# A nanobody against a helical face of DUF6673

How can a few loops cover a greasy patch while accommodating the charges around it? That is the problem posed by the DUF6673 domain-containing protein of Ethanoligenens harbinense, whose helices set hydrophobic side chains beside lysines and acids.

Target sequence: MEINGVTLDLDLDDMDKAEQVQKVIEGMQSKIEQVKETDDYVTGGRKVCRIVNDCFNQIFGTGTSEKIFEGMKLTPHIDAFVALGDAIKEQKEQQNAHMQSVCHKYSPNRTERRARKK

Starting nanobody: QVQLVESGGGSVQAGGSLRLSCAASGSTFLIVAVGWFRQAPGKEREGVAALRLSGGRTYYADSVKGRFTVSLDNAKNTVYLQMNSLKPEDTALYYCAAIDLVNFFSLSEEEYDYWGQGTQVTVSA

Numbering runs sequentially along each chain, not by an antibody scheme. However plausible they look, all structures and binding effects here are computed, not measured. Each variant mutates the nanobody and is compared with the running best, initially the starting design; mutations carry forward only where stated.

## CDR3 and the hydrophobic patch

Q: R52H+V102N+F104V: good idea or bad idea for binding?

A: Neither, really; predicted binding holds steady. In CDR2, His52 loses the salt bridge to target Asp86. In CDR3, Asn102 and Val104 give up backbone hydrogen bonds to target Gln29 and Lys89. The pose shifts, and new hydrogen bonds from binder Gln1 and Ser27 may compensate.

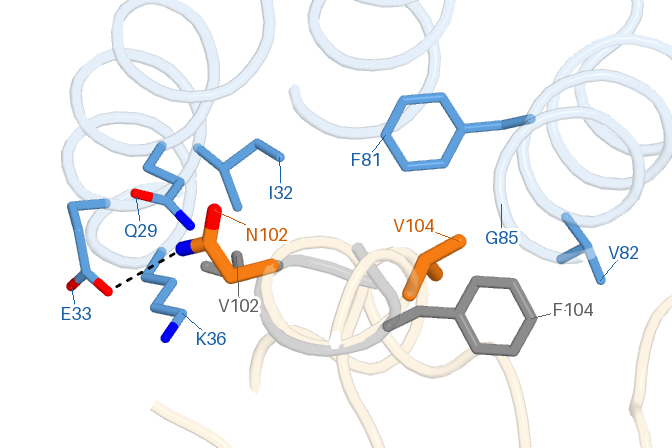
V102N+F104V near target Gln29, Ile32, Phe81 and Val82, with old side chains gray, new ones orange and target residues blue. Throughout, dashed lines are the polar contacts of just the one model drawn; the description keeps to bonds found in a majority of the models.

Q: Can you tell me whether binding gets worse or better with V102F?

A: Better, the prediction says. Valine lies against target Gln29, Ile32 and Glu33; in a shifted pose, phenylalanine reaches Ile32, Val35, Ile51 and Phe81. Burying a ring among these nonpolar residues probably outweighs the lost backbone hydrogen bond to Gln29. This becomes the running best.

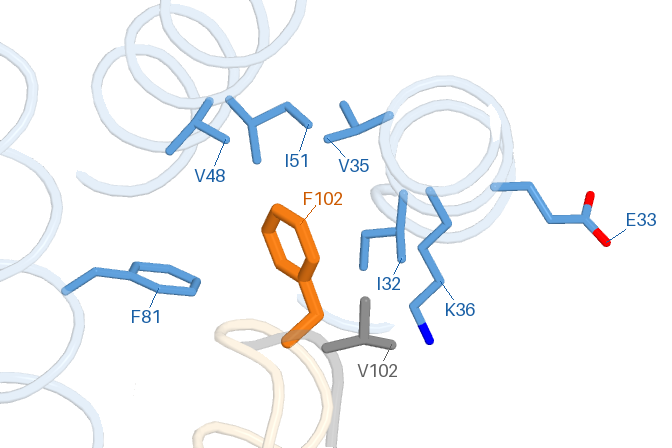
V102F with target Ile32, Val35, Ile51 and Phe81.

Q: What's the binding verdict on G26P+F105E+E110S?

A: Unfavorable: much weaker predicted binding, with no reliable pose. Glu105 puts a charge where phenylalanine covers target Ile25, Phe81, Leu84 and Ile88. Ser110 cannot keep the salt bridge to target Lys89, and Pro26 constrains CDR1. Any could contribute.

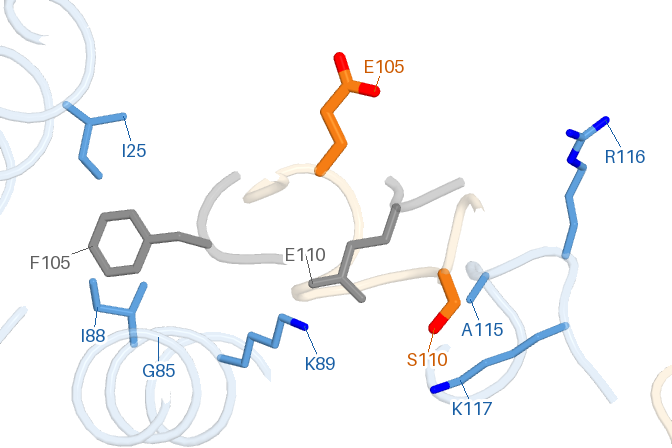
F105E+E110S laid onto the earlier pose, near target Ile25, Ile88 and Lys89.

Q: Is F102T a good idea or a bad one?

A: Bad, by prediction; binding drops and the pose becomes uncertain. Threonine is small and partly polar, so in this loop it probably cannot replace the ring's contacts with target Val35, Ile51 and Phe81.

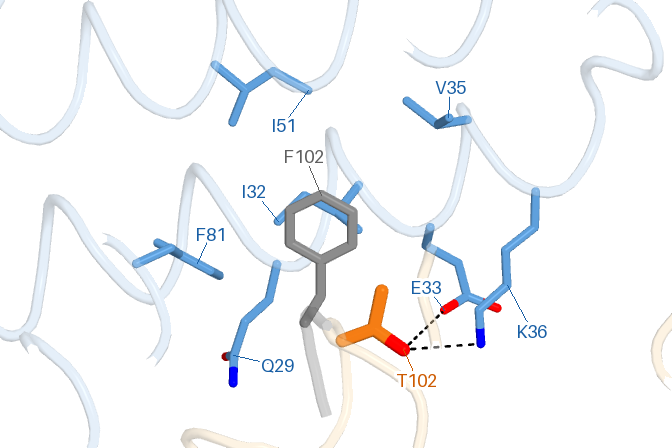
F102T with target Ile32, Val35, Ile51 and Phe81.

Q: Does binding get worse or better with F29W+F102W+F104S?

A: Much worse, most likely, and no dependable pose emerges. CDR1's Phe29 nestles among target Val35, Thr38, Tyr41, Gly44 and Val48. Tryptophan may be too bulky there or at 102, while Ser104 removes a ring that rests on target Val82.

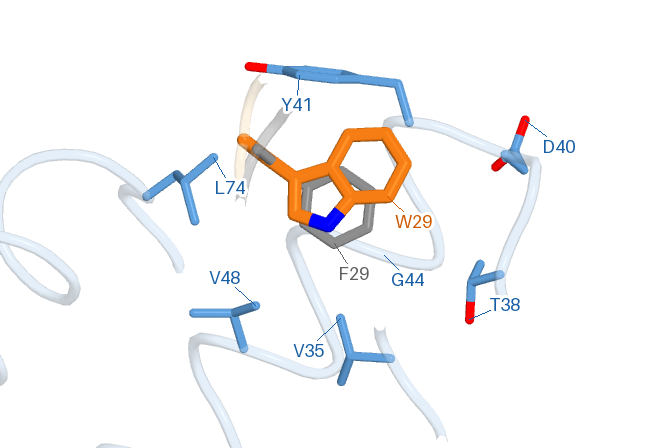
F29W with target Val35, Tyr41, Gly44 and Val48.

Q: What's the verdict on D100S+F102D+L107P?

A: Indifferent: no real predicted change. Ser100 loses the salt bridge to target Lys36, but the pose shifts and Asp102 takes it over, also forming a backbone hydrogen bond to target Gln29. That may offset the missing ring and repulsion from target Glu33. Position 107 makes little contact either way.

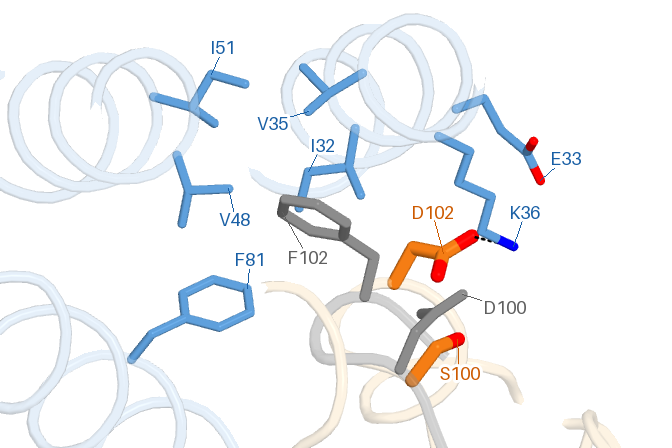
F102D+D100S with target Ile32, Glu33 and Lys36.

## CDR1 and the edges of the site

Q: S27R+F29L+L30E: good idea or bad idea?

A: Bad idea; predicted binding drops sharply, leaving no trustworthy pose. Arg27 replaces a small residue hydrogen-bonded to target Thr38 and Asp39, Leu29 removes a well-packed ring, and Glu30 replaces a leucine lying against target Lys36. Charges that look complementary may not make up for disturbed packing.

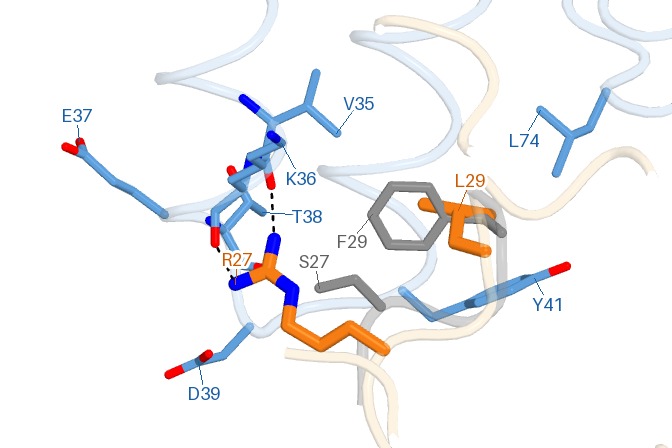
F29L+S27R with target Val35, Thr38, Asp39 and Tyr41.

Q: Is binding worse or better with G26D+S54D+F102S?

A: Worse, most likely, with the pose unresolved. Binder Gly26 grazes target Asp39, and CDR2's Ser54 hydrogen-bonds to target Asp79, so both new aspartates risk repulsion. Ser102 also gives up the ring's packing, so the causes cannot be separated.

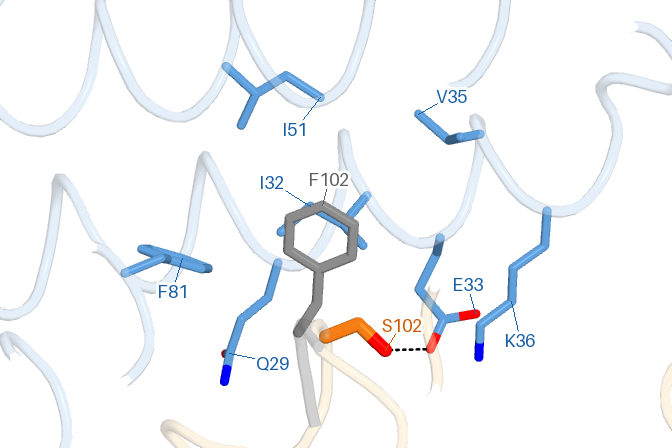
F102S with target Ile32, Val35, Ile51 and Phe81.

Q: How does the verdict go for L101E+F105V+L107R?

A: Unfavorable: far weaker predicted binding and no settled pose. Leu101 sits on target Ile78 and Phe81, where burying a carboxylate should be costly. Val105 offers less surface than phenylalanine, and Arg107 brings positive charge near target Lys92.

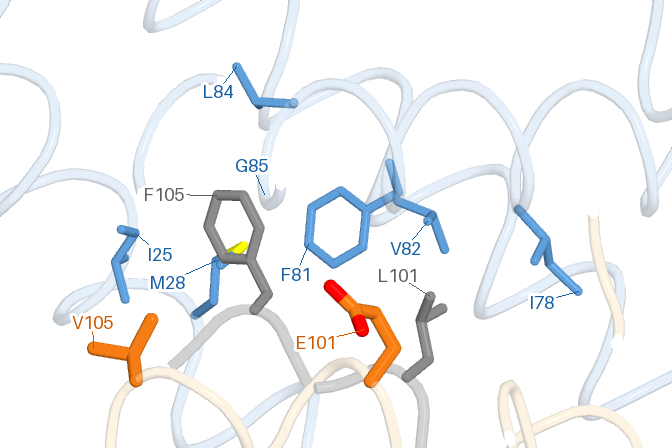
F105V+L101E laid onto the earlier pose, near target Ile25, Ile78 and Phe81.

Q: Good idea or bad idea: R52K+E109L+E111D?

A: Neither; computed binding stays about level. Lys52 preserves arginine's salt bridge to target Asp86, and CDR3 positions 109 and 111 make no lasting contact before or after. Binder Val32 loses touch with target Val82, apparently at little cost.

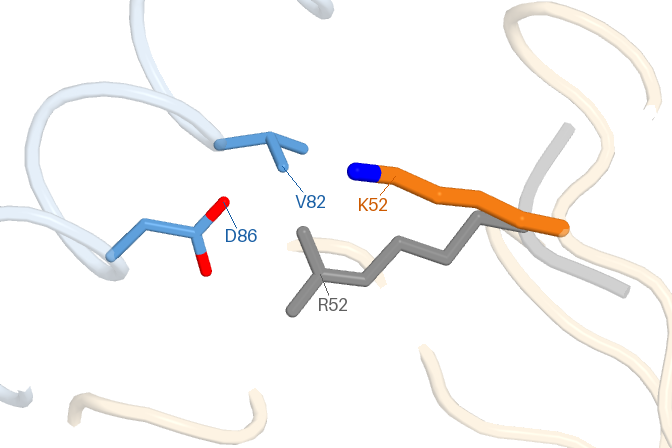
R52K with target Val82 and Asp86.

Q: Can you tell me which way binding goes with F29I+D100E+L107F?

A: Worse, most likely, and the pose is in doubt. Ile29 lacks the flat ring that meets target Tyr41 and Gly44. Glu100 keeps its charge, but its extra length may disturb the salt bridge to target Lys36. Phe107 adds bulk where leucine only brushes target Lys92.

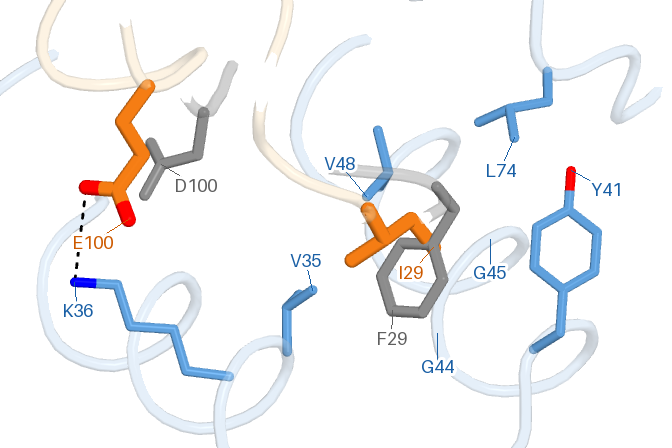
F29I+D100E with target Lys36, Tyr41, Gly44 and Val48.

Q: What's the binding verdict on R57K+F102T+N103G?

A: Favorable: stronger predicted binding, and a new running best. Thr102 touches target Gln29 and Ile32, while positions 57 and 103 make no steady contact. In the shifted pose, binder Phe104 meets target Lys89 and binder Tyr114 hydrogen-bonds to Lys36, though binder Phe105 leaves Ile25 and Phe81.

Since F102T alone is predicted to weaken binding, its companions matter. Perhaps the flexible Gly103 lets the loop settle differently, but no variant isolates it.

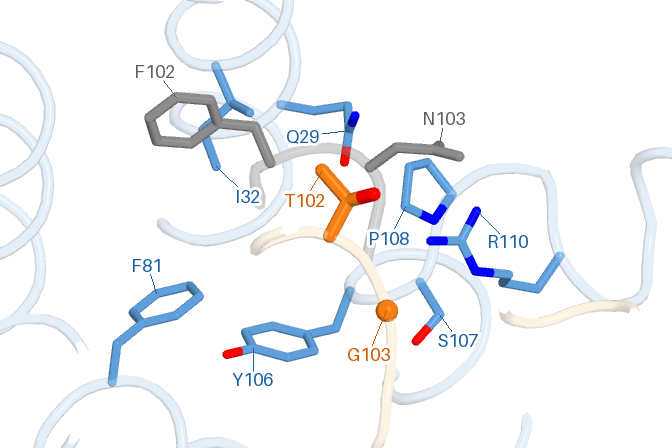
F102T+N103G with target Gln29, Ile32 and Phe81.

Q: Is F29L+R52N+Y112S a good or bad idea?

A: Bad; modelled binding falls steeply, with no credible pose. Leu29 removes the ring lying on target Tyr41, Gly44 and Gly45, and Asn52 cannot form the salt bridge to target Asp86. Binder Tyr112 only skims target Arg113. Because His52 is tolerated earlier, the lost bridge may not be the whole explanation.

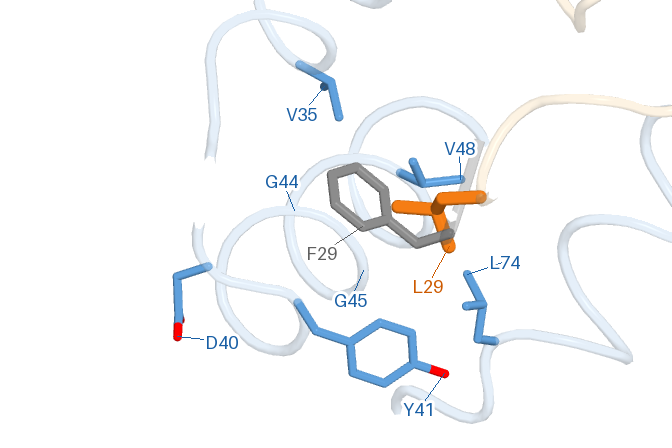
F29L with target Tyr41, Gly44, Gly45 and Val48.

## CDR2 and its neighboring loops

Q: Does binding get worse or better with L30M+S54R+D113A?

A: Much better, by prediction. Met30 keeps leucine's contacts with target Val35 and Lys36 and also reaches Ile32 and Val48. Arg54 turns a hydrogen bond with target Asp79 into a salt bridge and lies along Thr75. Binder Ala113 gives up a salt bridge to target Arg113.

As the pose shifts, binder Tyr59 gains a hydrogen bond to target Lys89, while binder Gln1 and Ser27 lose some of theirs. Added packing and charge pairing plausibly drive the gain, and all three mutations join the running best.

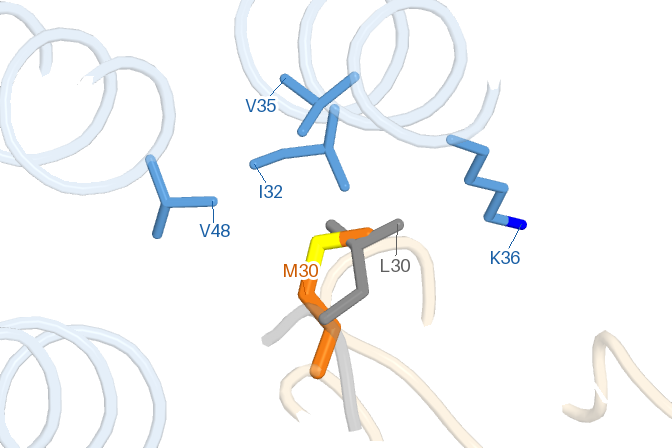
L30M with target Ile32, Val35, Lys36 and Val48.

Q: What's the verdict on F104S?

A: Unfavorable: weaker predicted binding. Phe104 now covers target Ile25, Phe81 and Gly85, whereas serine makes no steady contact, and binder Tyr59 loses its bond to target Lys89. Valine's earlier tolerance, in another pose and with other mutations, suggests that nonpolar surface is what counts here.

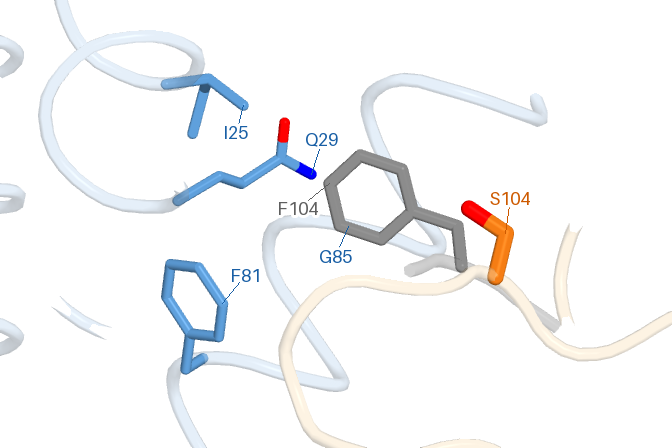
F104S with target Ile25, Phe81 and Gly85.

Q: R52Y+Y59D+T102S: good idea or bad idea?

A: Bad idea; predicted binding plunges and no clear pose remains. Tyr52 cannot ion-pair with target Asp86, Asp59 may be too short to reach target Lys89, and Ser102 offers less surface to target Ile32 and Glu33. Their individual shares are unknown.

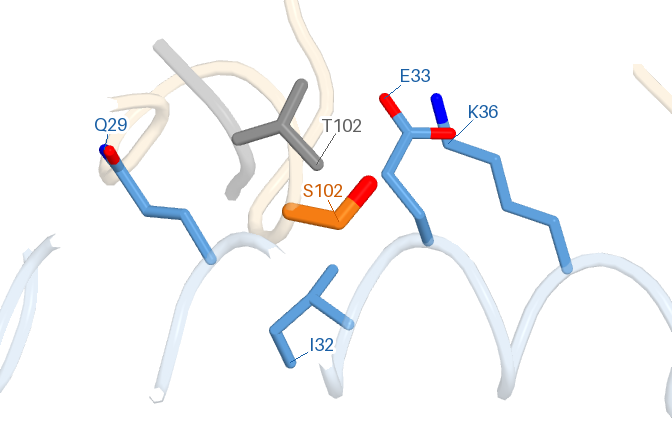
T102S laid onto the earlier pose, near target Gln29, Ile32 and Glu33.

Q: Can you tell me whether R54N makes binding worse or better?

A: Far worse, most likely. Asparagine still hydrogen-bonds to target Asp79, as serine does, but loses the salt bridge and the packing against Thr75 and Asp79. This single change suggests that arginine's charge and reach matter greatly.

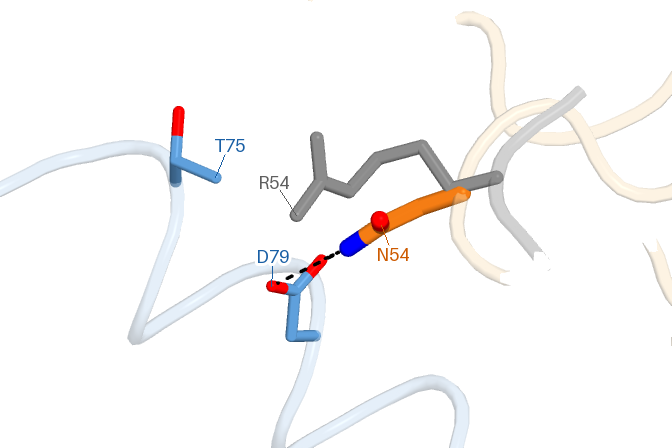
R54N with target Thr75 and Asp79.

## What this target wants

The best design overall carries L30M+S54R+R57K+V102T+N103G+D113A. It has a confidently modelled interface and is predicted to bind far better than the start.

Final nanobody: QVQLVESGGGSVQAGGSLRLSCAASGSTFMIVAVGWFRQAPGKEREGVAALRLRGGKTYYADSVKGRFTVSLDNAKNTVYLQMNSLKPEDTALYYCAAIDLTGFFSLSEEEYAYWGQGTQVTVSA

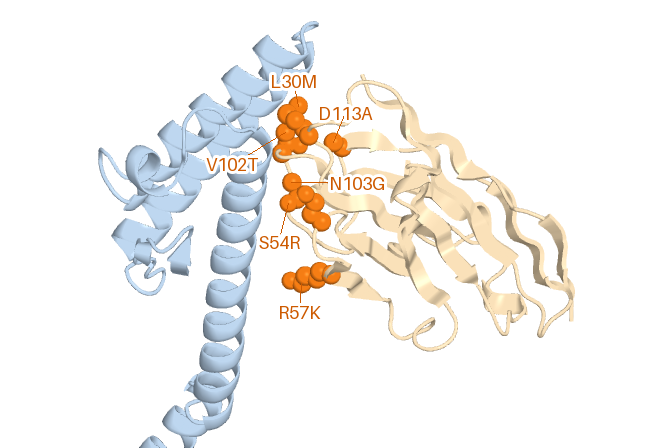
The whole final complex, with the target pale blue, the binder pale orange and side chains that differ from the start as orange spheres.

The predictions favor a nonpolar center: binder Leu101 on target Ile32, Val48, Ile78 and Phe81, binder Phe104 on Ile25 and Phe81, and the flexible Met30 on Val35 and Val48. Binder Phe29 is worth keeping against target Tyr41 and Gly44, although its replacements all come with other mutations. Position 102 depends on context, favoring phenylalanine in the original loop and accepting threonine alongside Gly103 and Lys57.

Around that center, the predictions favor complementary charges, above all binder Arg54 against target Asp79. Binder Arg52 pairs with Asp86 and binder Asp100 with Lys36, though these bridges appear more negotiable, and binder Tyr59 hydrogen-bonds to Lys89. The models argue against a short neutral side chain at 54 or serine at 104 and, less directly, against an acid at 54, 101 or 105.